A binder for the dirigent protein of Amborella trichopoda faces a mixed surface. Aliphatic and aromatic side chains on the target's strands and loops lie among charged groups and exposed backbone. The chemical problem is to cover the greasy patches without paying too much to strip water from their polar neighbours.

Target sequence: MRGHSTAMAVAVLLLFSSHMATSNTESWREILGLQKEKVSHLHFYFHDVITGKNPTSIAVAGANTTLTSPTFFGLVNVVDNTLTKGPKPTSKLIGRGQGFFASSSQSEISFFMAINFVFMEGKFNGSTLTMVGRNPIMHKEREMTVVGGSGAFRLARGYAIAKTFVSDLRTKNAIVEYHITVIHF

Starting minibinder, 63 residues: YVFTKKERKKIAKYQAVFRFGAAIANKKGTDFNDDDLALLLAMMKAFDNDDDDDDDDFDFDDE

The two are predicted to dock like this:
């Protein structure tokens, strides 16, 4: 009789221990912020305005040889560009792309980009993504790295694909289409 | 090094040509090759000749 009660008690304790171990694993994931990852896809247009009364992209530094370089090697621009949902400049504003780029190749038209995408509307309002990468702008599409973010994108990682949507030689402005794939919690 | 006003205008023209090439590459579905770049640089040279001391002044006053 007591042997059966002991075996049942041991079985119940083993079941509780297994349940508690599973529950502890989920609790540790929540405590350490190791929640289930998700993938977000972002699509927007980046408006690079280099002329006019209020340019959003300005050249701030260079070498004494920059203007004789065929690639403008050493040129640094700082940017505070608008992000819009559609390609038109009057399309819904969703945020700003802020940072800098440098002409970083002596042999091709290529930029080192460091840009924060700051979101100002929608479900990611108040969050940022940080993009760093090589941008050989004469290529059809350019891949750069999403190295992190803030807010909803804390500990994020991913990649960005840039395509120049339109450029107007008269206005000297450019619109760059971005597709971002980001893995985050 | 601090750029002069004339140098900033030159930079803007060249940046515009490079960005125009990037837009053409996207539309073509292939990268912009050396022949395409040579054509764009020739177009840029024509713009410089046409705009030399003209109203290539896109920074008209601070209104």
């Amino acid at each position: 009789m007591r042997g059966h009660s002991t075996a049942m008690a041991v079985a119940v304790l083993l079941l509780f221990s297994s349940h508690m171990a599973t529950s502890n694993t989920e609790s540790w994931r929540e405590i350490l912020g190791l929640q289930k990852e998700k993938v977000s896809h972002l699509h927007f247009y980046f408006h690079d305005v280099i002329t006019g009364k209020n340019p959003t992209s300005i050249a701030v530094a260079g070498a004494n040889t920059t203007l004789t370089s065929p690639t403008f090697f050493g040129l640094v621009n700082v940017v505070d560009n608008t992000l819009t949902k559609g390609p038109k400049p009057t399309s819904k504003l969703i945020g700003r792309g802020q940072g800098f780029f440098a002409s970083s190749s002596q042999s091709e038209i290529s930029f080192f980009m460091a840009i924060n995408f700051v979101f100002m509307e929608g479900k990611f309002n108040g969050s940022t993504l940080t993009m760093v990468g090589r941008n050989p702008i004469m290529h059809k599409e350019r891949e750069m790295t999403v190295v992190g973010g803030s807010g909803a994108f804390r500990l994020a990682r991913g990649y960005a694909i840039a395509k120049t949507f339109v450029s107007d030689l008269r206005t000297k402005n450019a619109i760059v289409e971005y597709h971002i794939t980001v893995i985050h919690f | 090094y601090v750029f002069t006003k004339k140098e900033r205008k030159k930079i803007a023209k060249y940046q515009a040509v490079f960005r125009f090439g990037a837009a053409i590459a996207n539309k073509k579905g292939t990268d912009f090759n050396d022949d395409d770049l040579a054509l764009l640089l020739a177009m840029m040279k024509a713009f410089d000749n046409d705009d030399d001391d003209d109203d290539d002044d896109f920074d008209f006053d601070d209104e």

Every structure and binding effect described here is a computational prediction, with no experimental measurement behind it. In the starting model, the binder's first helix lies across the site, flanked by loops that carry Phe3 at one end and Asp31 and Phe32 at the other. Each step applies mutations to the current lead, the best binder so far, and is compared with it.

## Step 1: F18M

F18M, in the first helix, is predicted to be beneficial and gives a new lead. Met18 rests against the same target residues as Phe18, Ile109 and Met138, so a slimmer, more flexible side chain may simply fit them better. Elsewhere, binder Lys10 and Tyr14 gain hydrogen bonds to the backbone of target Leu67 and Thr71, respectively, and Lys10 reaches target Phe72. Binder Phe3 loses touch with target Gly62 and Leu67.

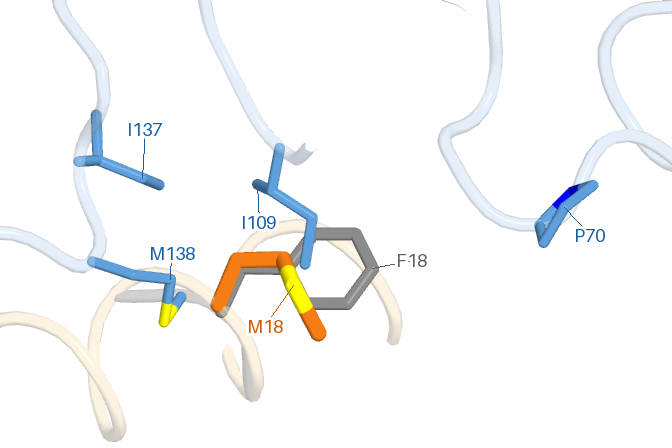
F18M with the old side chain in gray, the new one in orange, and target Pro70, Ile109, Ile137 and Met138 in blue. In every panel, a dashed line is a polar contact in that particular model; the discussion ignores those that don't recur across predictions.

## Step 2: F3Y and R19Q

The F3Y and R19Q pair scores below the current lead and is dropped. In the lead, Phe3 covers target Ala59, Val60, Ala61 and Leu75, while Arg19 in the first helix forms a salt bridge with target Asp48. The mutations add a hydroxyl to one and remove the charge from the other, but the variant cannot be placed reliably, so their structural effects are unknown.

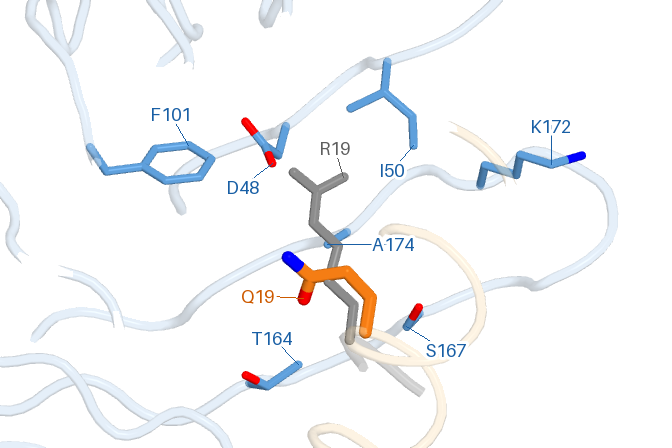
R19Q among target Asp48, Ile50, Phe101, Thr164, Ser167, Lys172 and Ala174.

## Step 3: F3L and F32H

With F3L and F32H, the modelled interaction gets much weaker, and the lead stands. Leucine offers less surface than Phe3 to the patch around target Leu75. Histidine is more polar than Phe32, which lies against target Met138 and shares a backbone hydrogen bond with it. Either loop might lose its hold, though there is no dependable pose to check.

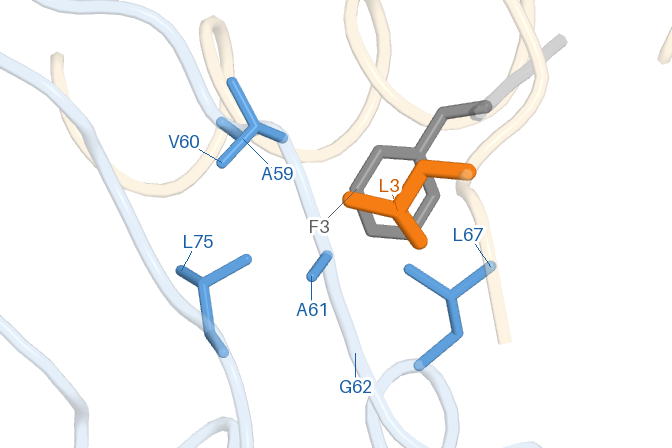
F3L beside target Ala59, Val60, Ala61, Gly62, Leu67 and Leu75.

## Step 4: K10T and F20Y

K10T and F20Y, both in the first helix, are together expected to reduce affinity and are not kept. Thr10 loses the lysine's hydrogen bond to the target Leu67 backbone and its packing against Phe72, plausibly for lack of reach. Tyr20 preserves the contacts of Phe20 with target Ser167 and Leu169. That points toward position 10, but neither mutation is tested alone, and binder Phe32 and Leu40 also lose contacts with target Met138.

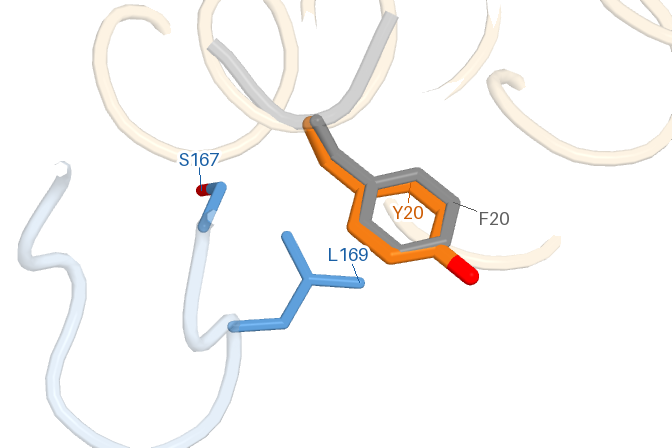
F20Y next to target Ser167 and Leu169.

## Step 5: R19E

The charge reversal R19E is predicted to be deleterious, so Arg19 stays. Arginine pairs with target Asp48, touches Ile50 and Ala174, and donates a hydrogen bond to the Lys172 backbone. Glu19 keeps only the Ala174 contact and brings its negative charge close to Asp48. Repulsion between the carboxylates is a likely cost, and binder Lys10 loses its target contacts as well.

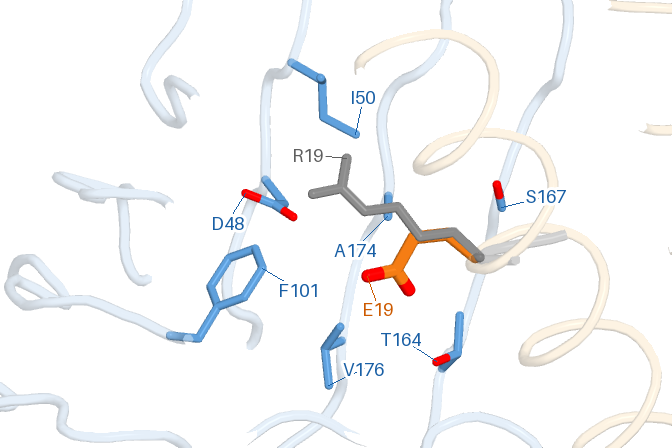
R19E with nearby target residues, including Asp48, Ile50 and Ala174.

## Step 6: Y14F and D31Y

Combining Y14F with D31Y weakens the modelled interaction, and both are discarded. Phe14 lacks the hydroxyl with which Tyr14, in the first helix, can bond to the target Thr71 backbone. Tyr31 puts a bulky ring where the loop aspartate touches target His139 and bonds to the Lys140 backbone. Losing either bond could matter, but the variant's placement is too uncertain to say.

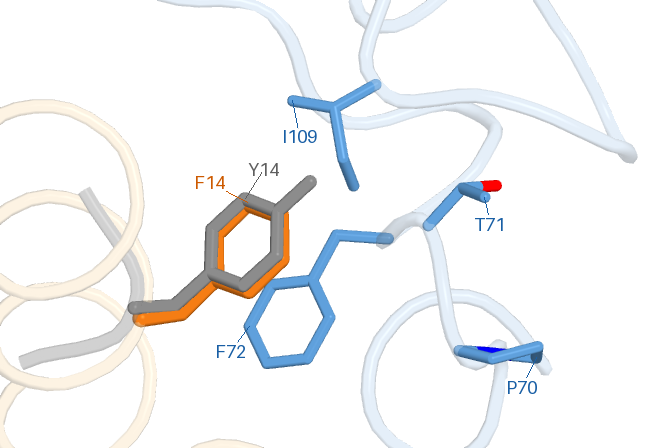
Y14F near target Pro70, Thr71, Phe72 and Ile109.

## Step 7: K10F and Q15K

The variant carrying K10F and Q15K scores far below the current lead and is set aside. A phenyl ring at position 10 cannot donate a hydrogen bond to target Leu67 as lysine can. Further along the helix, Lys15 introduces a charge where neutral Gln15 bonds to target Asn77. Both are possible costs, which cannot be separated, and no trustworthy pose emerges.

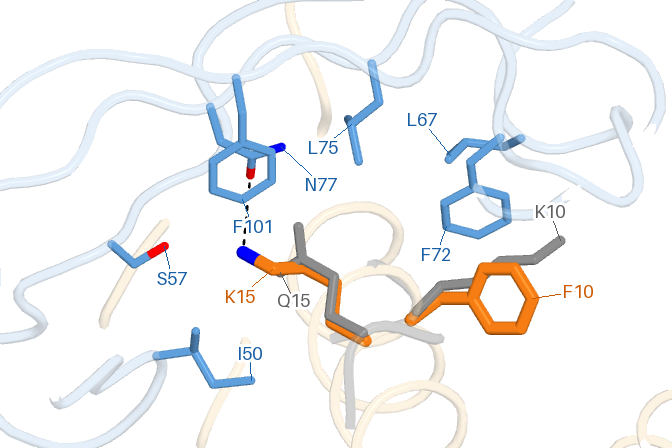
Q15K and K10F with target Ile50, Ser57, Leu67, Phe72, Leu75, Asn77 and Phe101.

## Step 8: F3Y

On its own, F3Y is expected to reduce affinity, and the lead retains Phe3. Tyr3 leaves target Ala59, Val60, Ala61 and Leu75 for Gly62 and Leu67, and bonds to the Ala63 backbone. The new hydrogen bond apparently does not repay the lost hydrophobic packing. This mutation could therefore account for step 2, leaving the effect of R19Q unresolved.

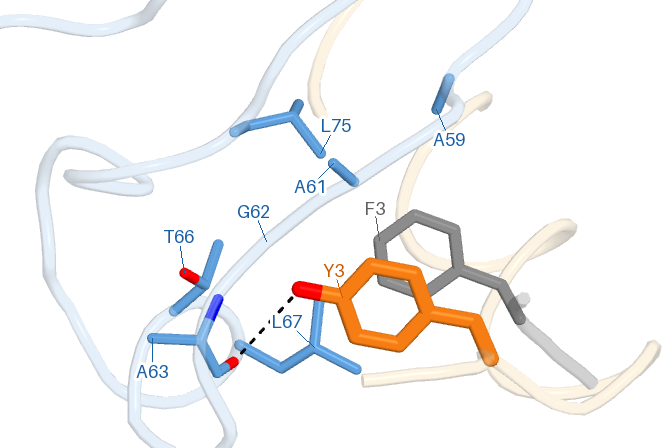
F3Y amid target Ala59, Ala61, Gly62, Ala63, Thr66, Leu67 and Leu75.

## Step 9: M18L

M18L is predicted to be neutral, so Met18 remains. Leu18 keeps the contacts with target Ile109 and Met138 and adds Phe111, while binder Lys10 loses its hydrogen bond to target Leu67. Read with step 1, this suggests that the patch accepts either nonaromatic hydrophobic side chain about equally.

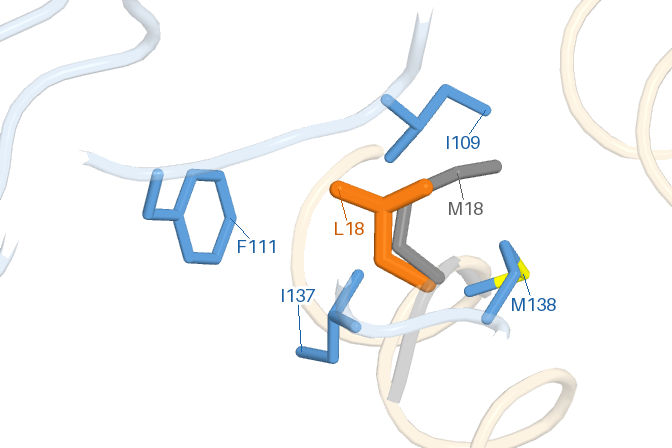
M18L against target Ile109, Phe111, Ile137 and Met138.

## Step 10: F3L and N26L

Together, F3L and N26L are predicted to be strongly deleterious, and neither is carried forward. Asn26, late in the first helix, bonds to the backbone of target Thr164, which a leucine side chain cannot do. F3L again removes the ring that covers target Ala59 and Leu75. Its presence here and in step 3 makes it a suspect, but it is never tested alone and neither variant has a reliable pose.

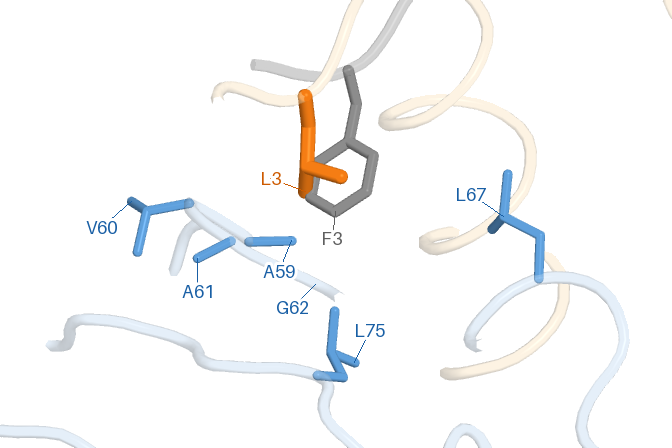
F3L with target Ala59 through Gly62, Leu67 and Leu75.

## Step 11: A22S

A22S, in the first helix, is expected to enhance affinity and joins the lead. Ala22 sits against target Ile137 and Thr164. Ser22 keeps that packing and adds hydrogen bonds to the target's Ile137 backbone, Arg142 and Thr164. The hydroxyl probably helps by satisfying nearby polar groups with little extra bulk. Neighbouring binder Ala23 also comes into contact with target Thr164.

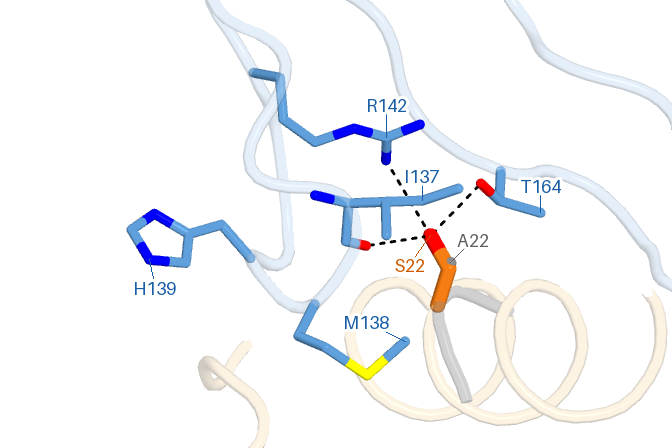
A22S among target Ile137, Met138, His139, Arg142 and Thr164.

## Step 12: F32L and L37V

With F32L and L37V, the modelled interaction gets stronger, and both are adopted. Leu32 preserves the backbone hydrogen bond and packing that Phe32 makes with target Met138. In the second helix, Val37 touches Met138, whereas Leu37 touches target Ile109. Gathering smaller aliphatic groups around the methionine may improve the fit, though the gain cannot be assigned to either mutation.

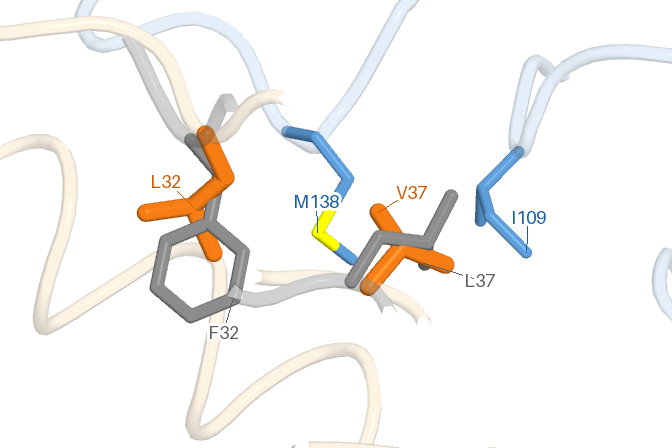
F32L and L37V beside target Ile109 and Met138.

## Step 13: D61K

D61K scores about level with the current lead and is not kept. The position lies in the binder's acidic C-terminal tail, where neither aspartate nor lysine makes a lasting contact with the target. That probably explains why even a charge reversal matters so little.

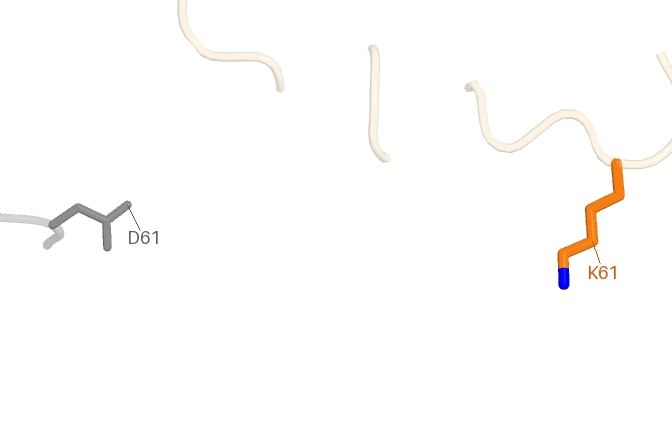
D61K, with the old binder laid onto the new pose and no target residue close enough to draw.

## Step 14: Q15L and R19N

Q15L with R19N scores above the current lead and replaces it. Leu15 trades the glutamine's hydrogen bond to target Asn77 for hydrophobic contact with Ile50 and Phe101. Asn19 still touches target Ala174 but gives up the salt bridge to Asp48, and the backbone of binder Ala16 gains a hydrogen bond to target Ser167. The new contacts may outweigh the lost polar ones, although the mutations are not separated. In this combination, the salt bridge appears dispensable.

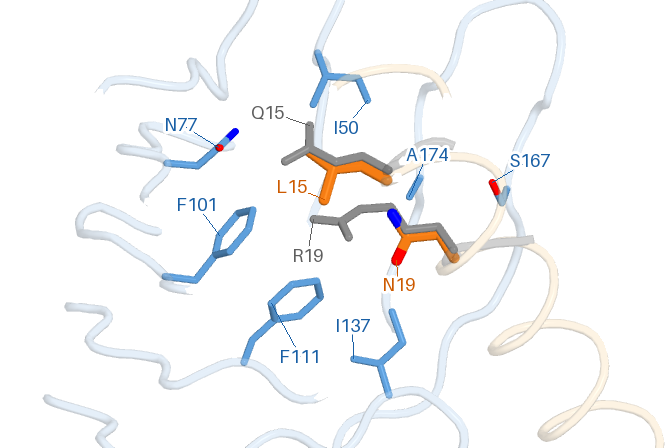
R19N and Q15L with target Ile50, Asn77, Phe101, Phe111, Ile137, Ser167 and Ala174.

## Step 15: F60Q and E63F

The tail mutations F60Q and E63F leave predicted affinity essentially unchanged, and the lead stands. Phe60 only grazes target Lys53, and Gln60 has no consistent partner. Position 63 makes no stable contact as either glutamate or phenylalanine, so the added ring seems to find nothing to cover.

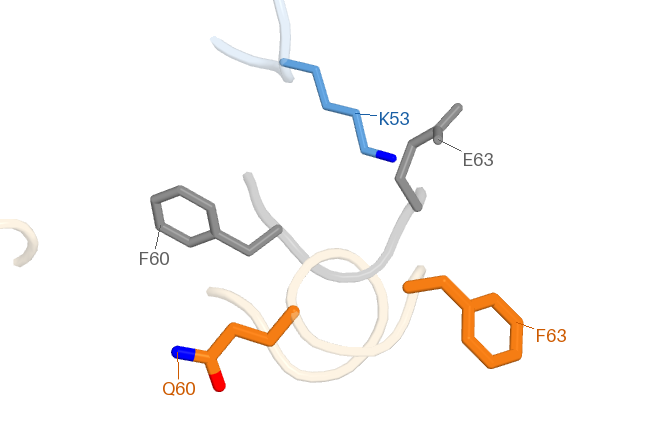
F60Q and E63F with target Lys53.

## Step 16: N26A and D59G

N26A and D59G are predicted to be neutral as a pair and are left behind. Ala26 loses the asparagine's hydrogen bond to the target Thr164 backbone and merely brushes Lys140, Lys163 and Thr164. In the tail, Gly59 gives up faint contacts with target Thr51 and Gly52. The Asn26 bond thus looks inessential here, so its loss alone is a doubtful explanation for step 10.

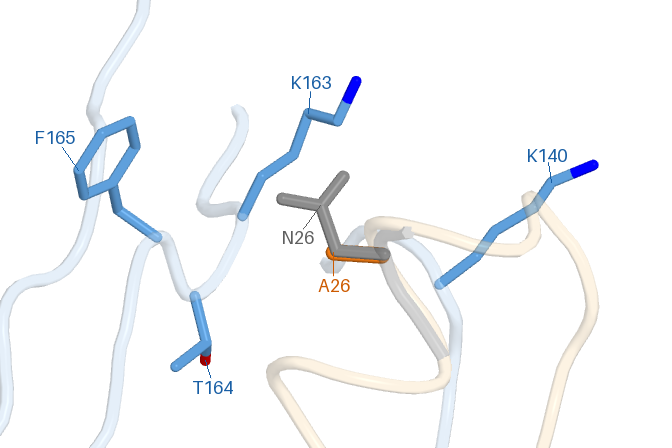
N26A near target Lys140, Lys163, Thr164 and Phe165.

## Step 17: Y14R and S22A

The modelled interaction gets weaker with Y14R and S22A, so the lead is unchanged. Arg14 still touches target Phe72 but bonds to the backbone of Ser69 instead of Thr71. Ala22 loses the serine's hydrogen bonds to target Ile137, Arg142 and Thr164. Since this reverses step 11, it probably contributes to the decline, while the share due to Y14R is unknown.

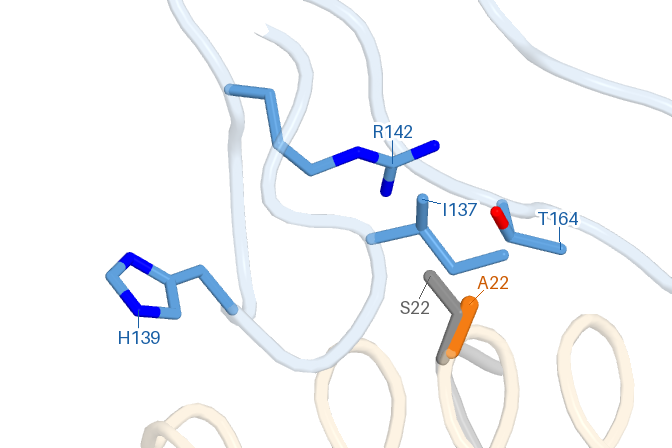
S22A beside target Ile137, His139, Arg142 and Thr164.

## Step 18: F58L

F58L is expected to leave affinity about the same and is not adopted. Phe58, in the tail, makes only glancing contact with target Gly52, Arg170 and Lys172, and Leu58 has no persistent contact. The ring evidently adds little to the modelled interface.

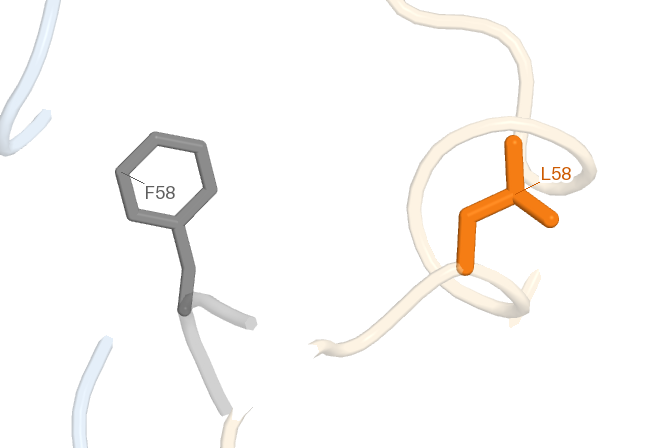
F58L, with the old binder superimposed on the new pose and no target residue near enough to show.

## The resulting design

The best design overall is the lead from step 14, which carries Q15L, F18M, R19N, A22S, F32L and L37V. It scores far above the starting binder, and its interface is predicted with confidence.

Final sequence: YVFTKKERKKIAKYLAVMNFGSAIANKKGTDLNDDDVALLLAMMKAFDNDDDDDDDDFDFDDE

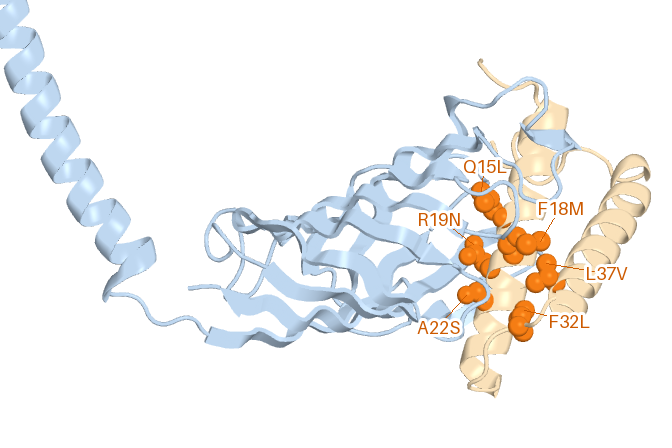
The whole final complex, with the target in pale blue, the binder in pale orange and the side chains that differ from the start as orange spheres.

## What this target wants from a binder

The predictions favor a helix that presents hydrophobic side chains along the site, supported by a loop at each end. At binder position 3, they favor phenylalanine over tyrosine against target Ala59, Ala61 and Leu75, with binder Ile11 sharing that patch. Binder Leu15, introduced together with Asn19, covers target Ile50 and Phe101. Position 18 suits methionine or leucine against target Ile109 and Met138, and binder Leu32, Val37 and Leu40 gather around that same target methionine. Binder Phe20 and Phe47 cover target Leu169.

Polar groups are favored where they find partners without displacing this packing. The clearest case is a small hydroxyl side chain at binder position 22, facing target Ile137, Arg142 and Thr164. Binder Lys10, Tyr14 and Asp31 bond to the target backbone and seem worth keeping, although their replacements appear only in paired mutations.

The predictions argue against a negative charge at binder position 19, near target Asp48, though a positive one is not required. Leucine at positions 3 or 26, phenylalanine at 10, lysine at 15 and histidine at 32 deserve caution, since each belongs to a pair with a large predicted loss. The mutations tried in the tail, from positions 58 to 63, make little difference to predicted binding.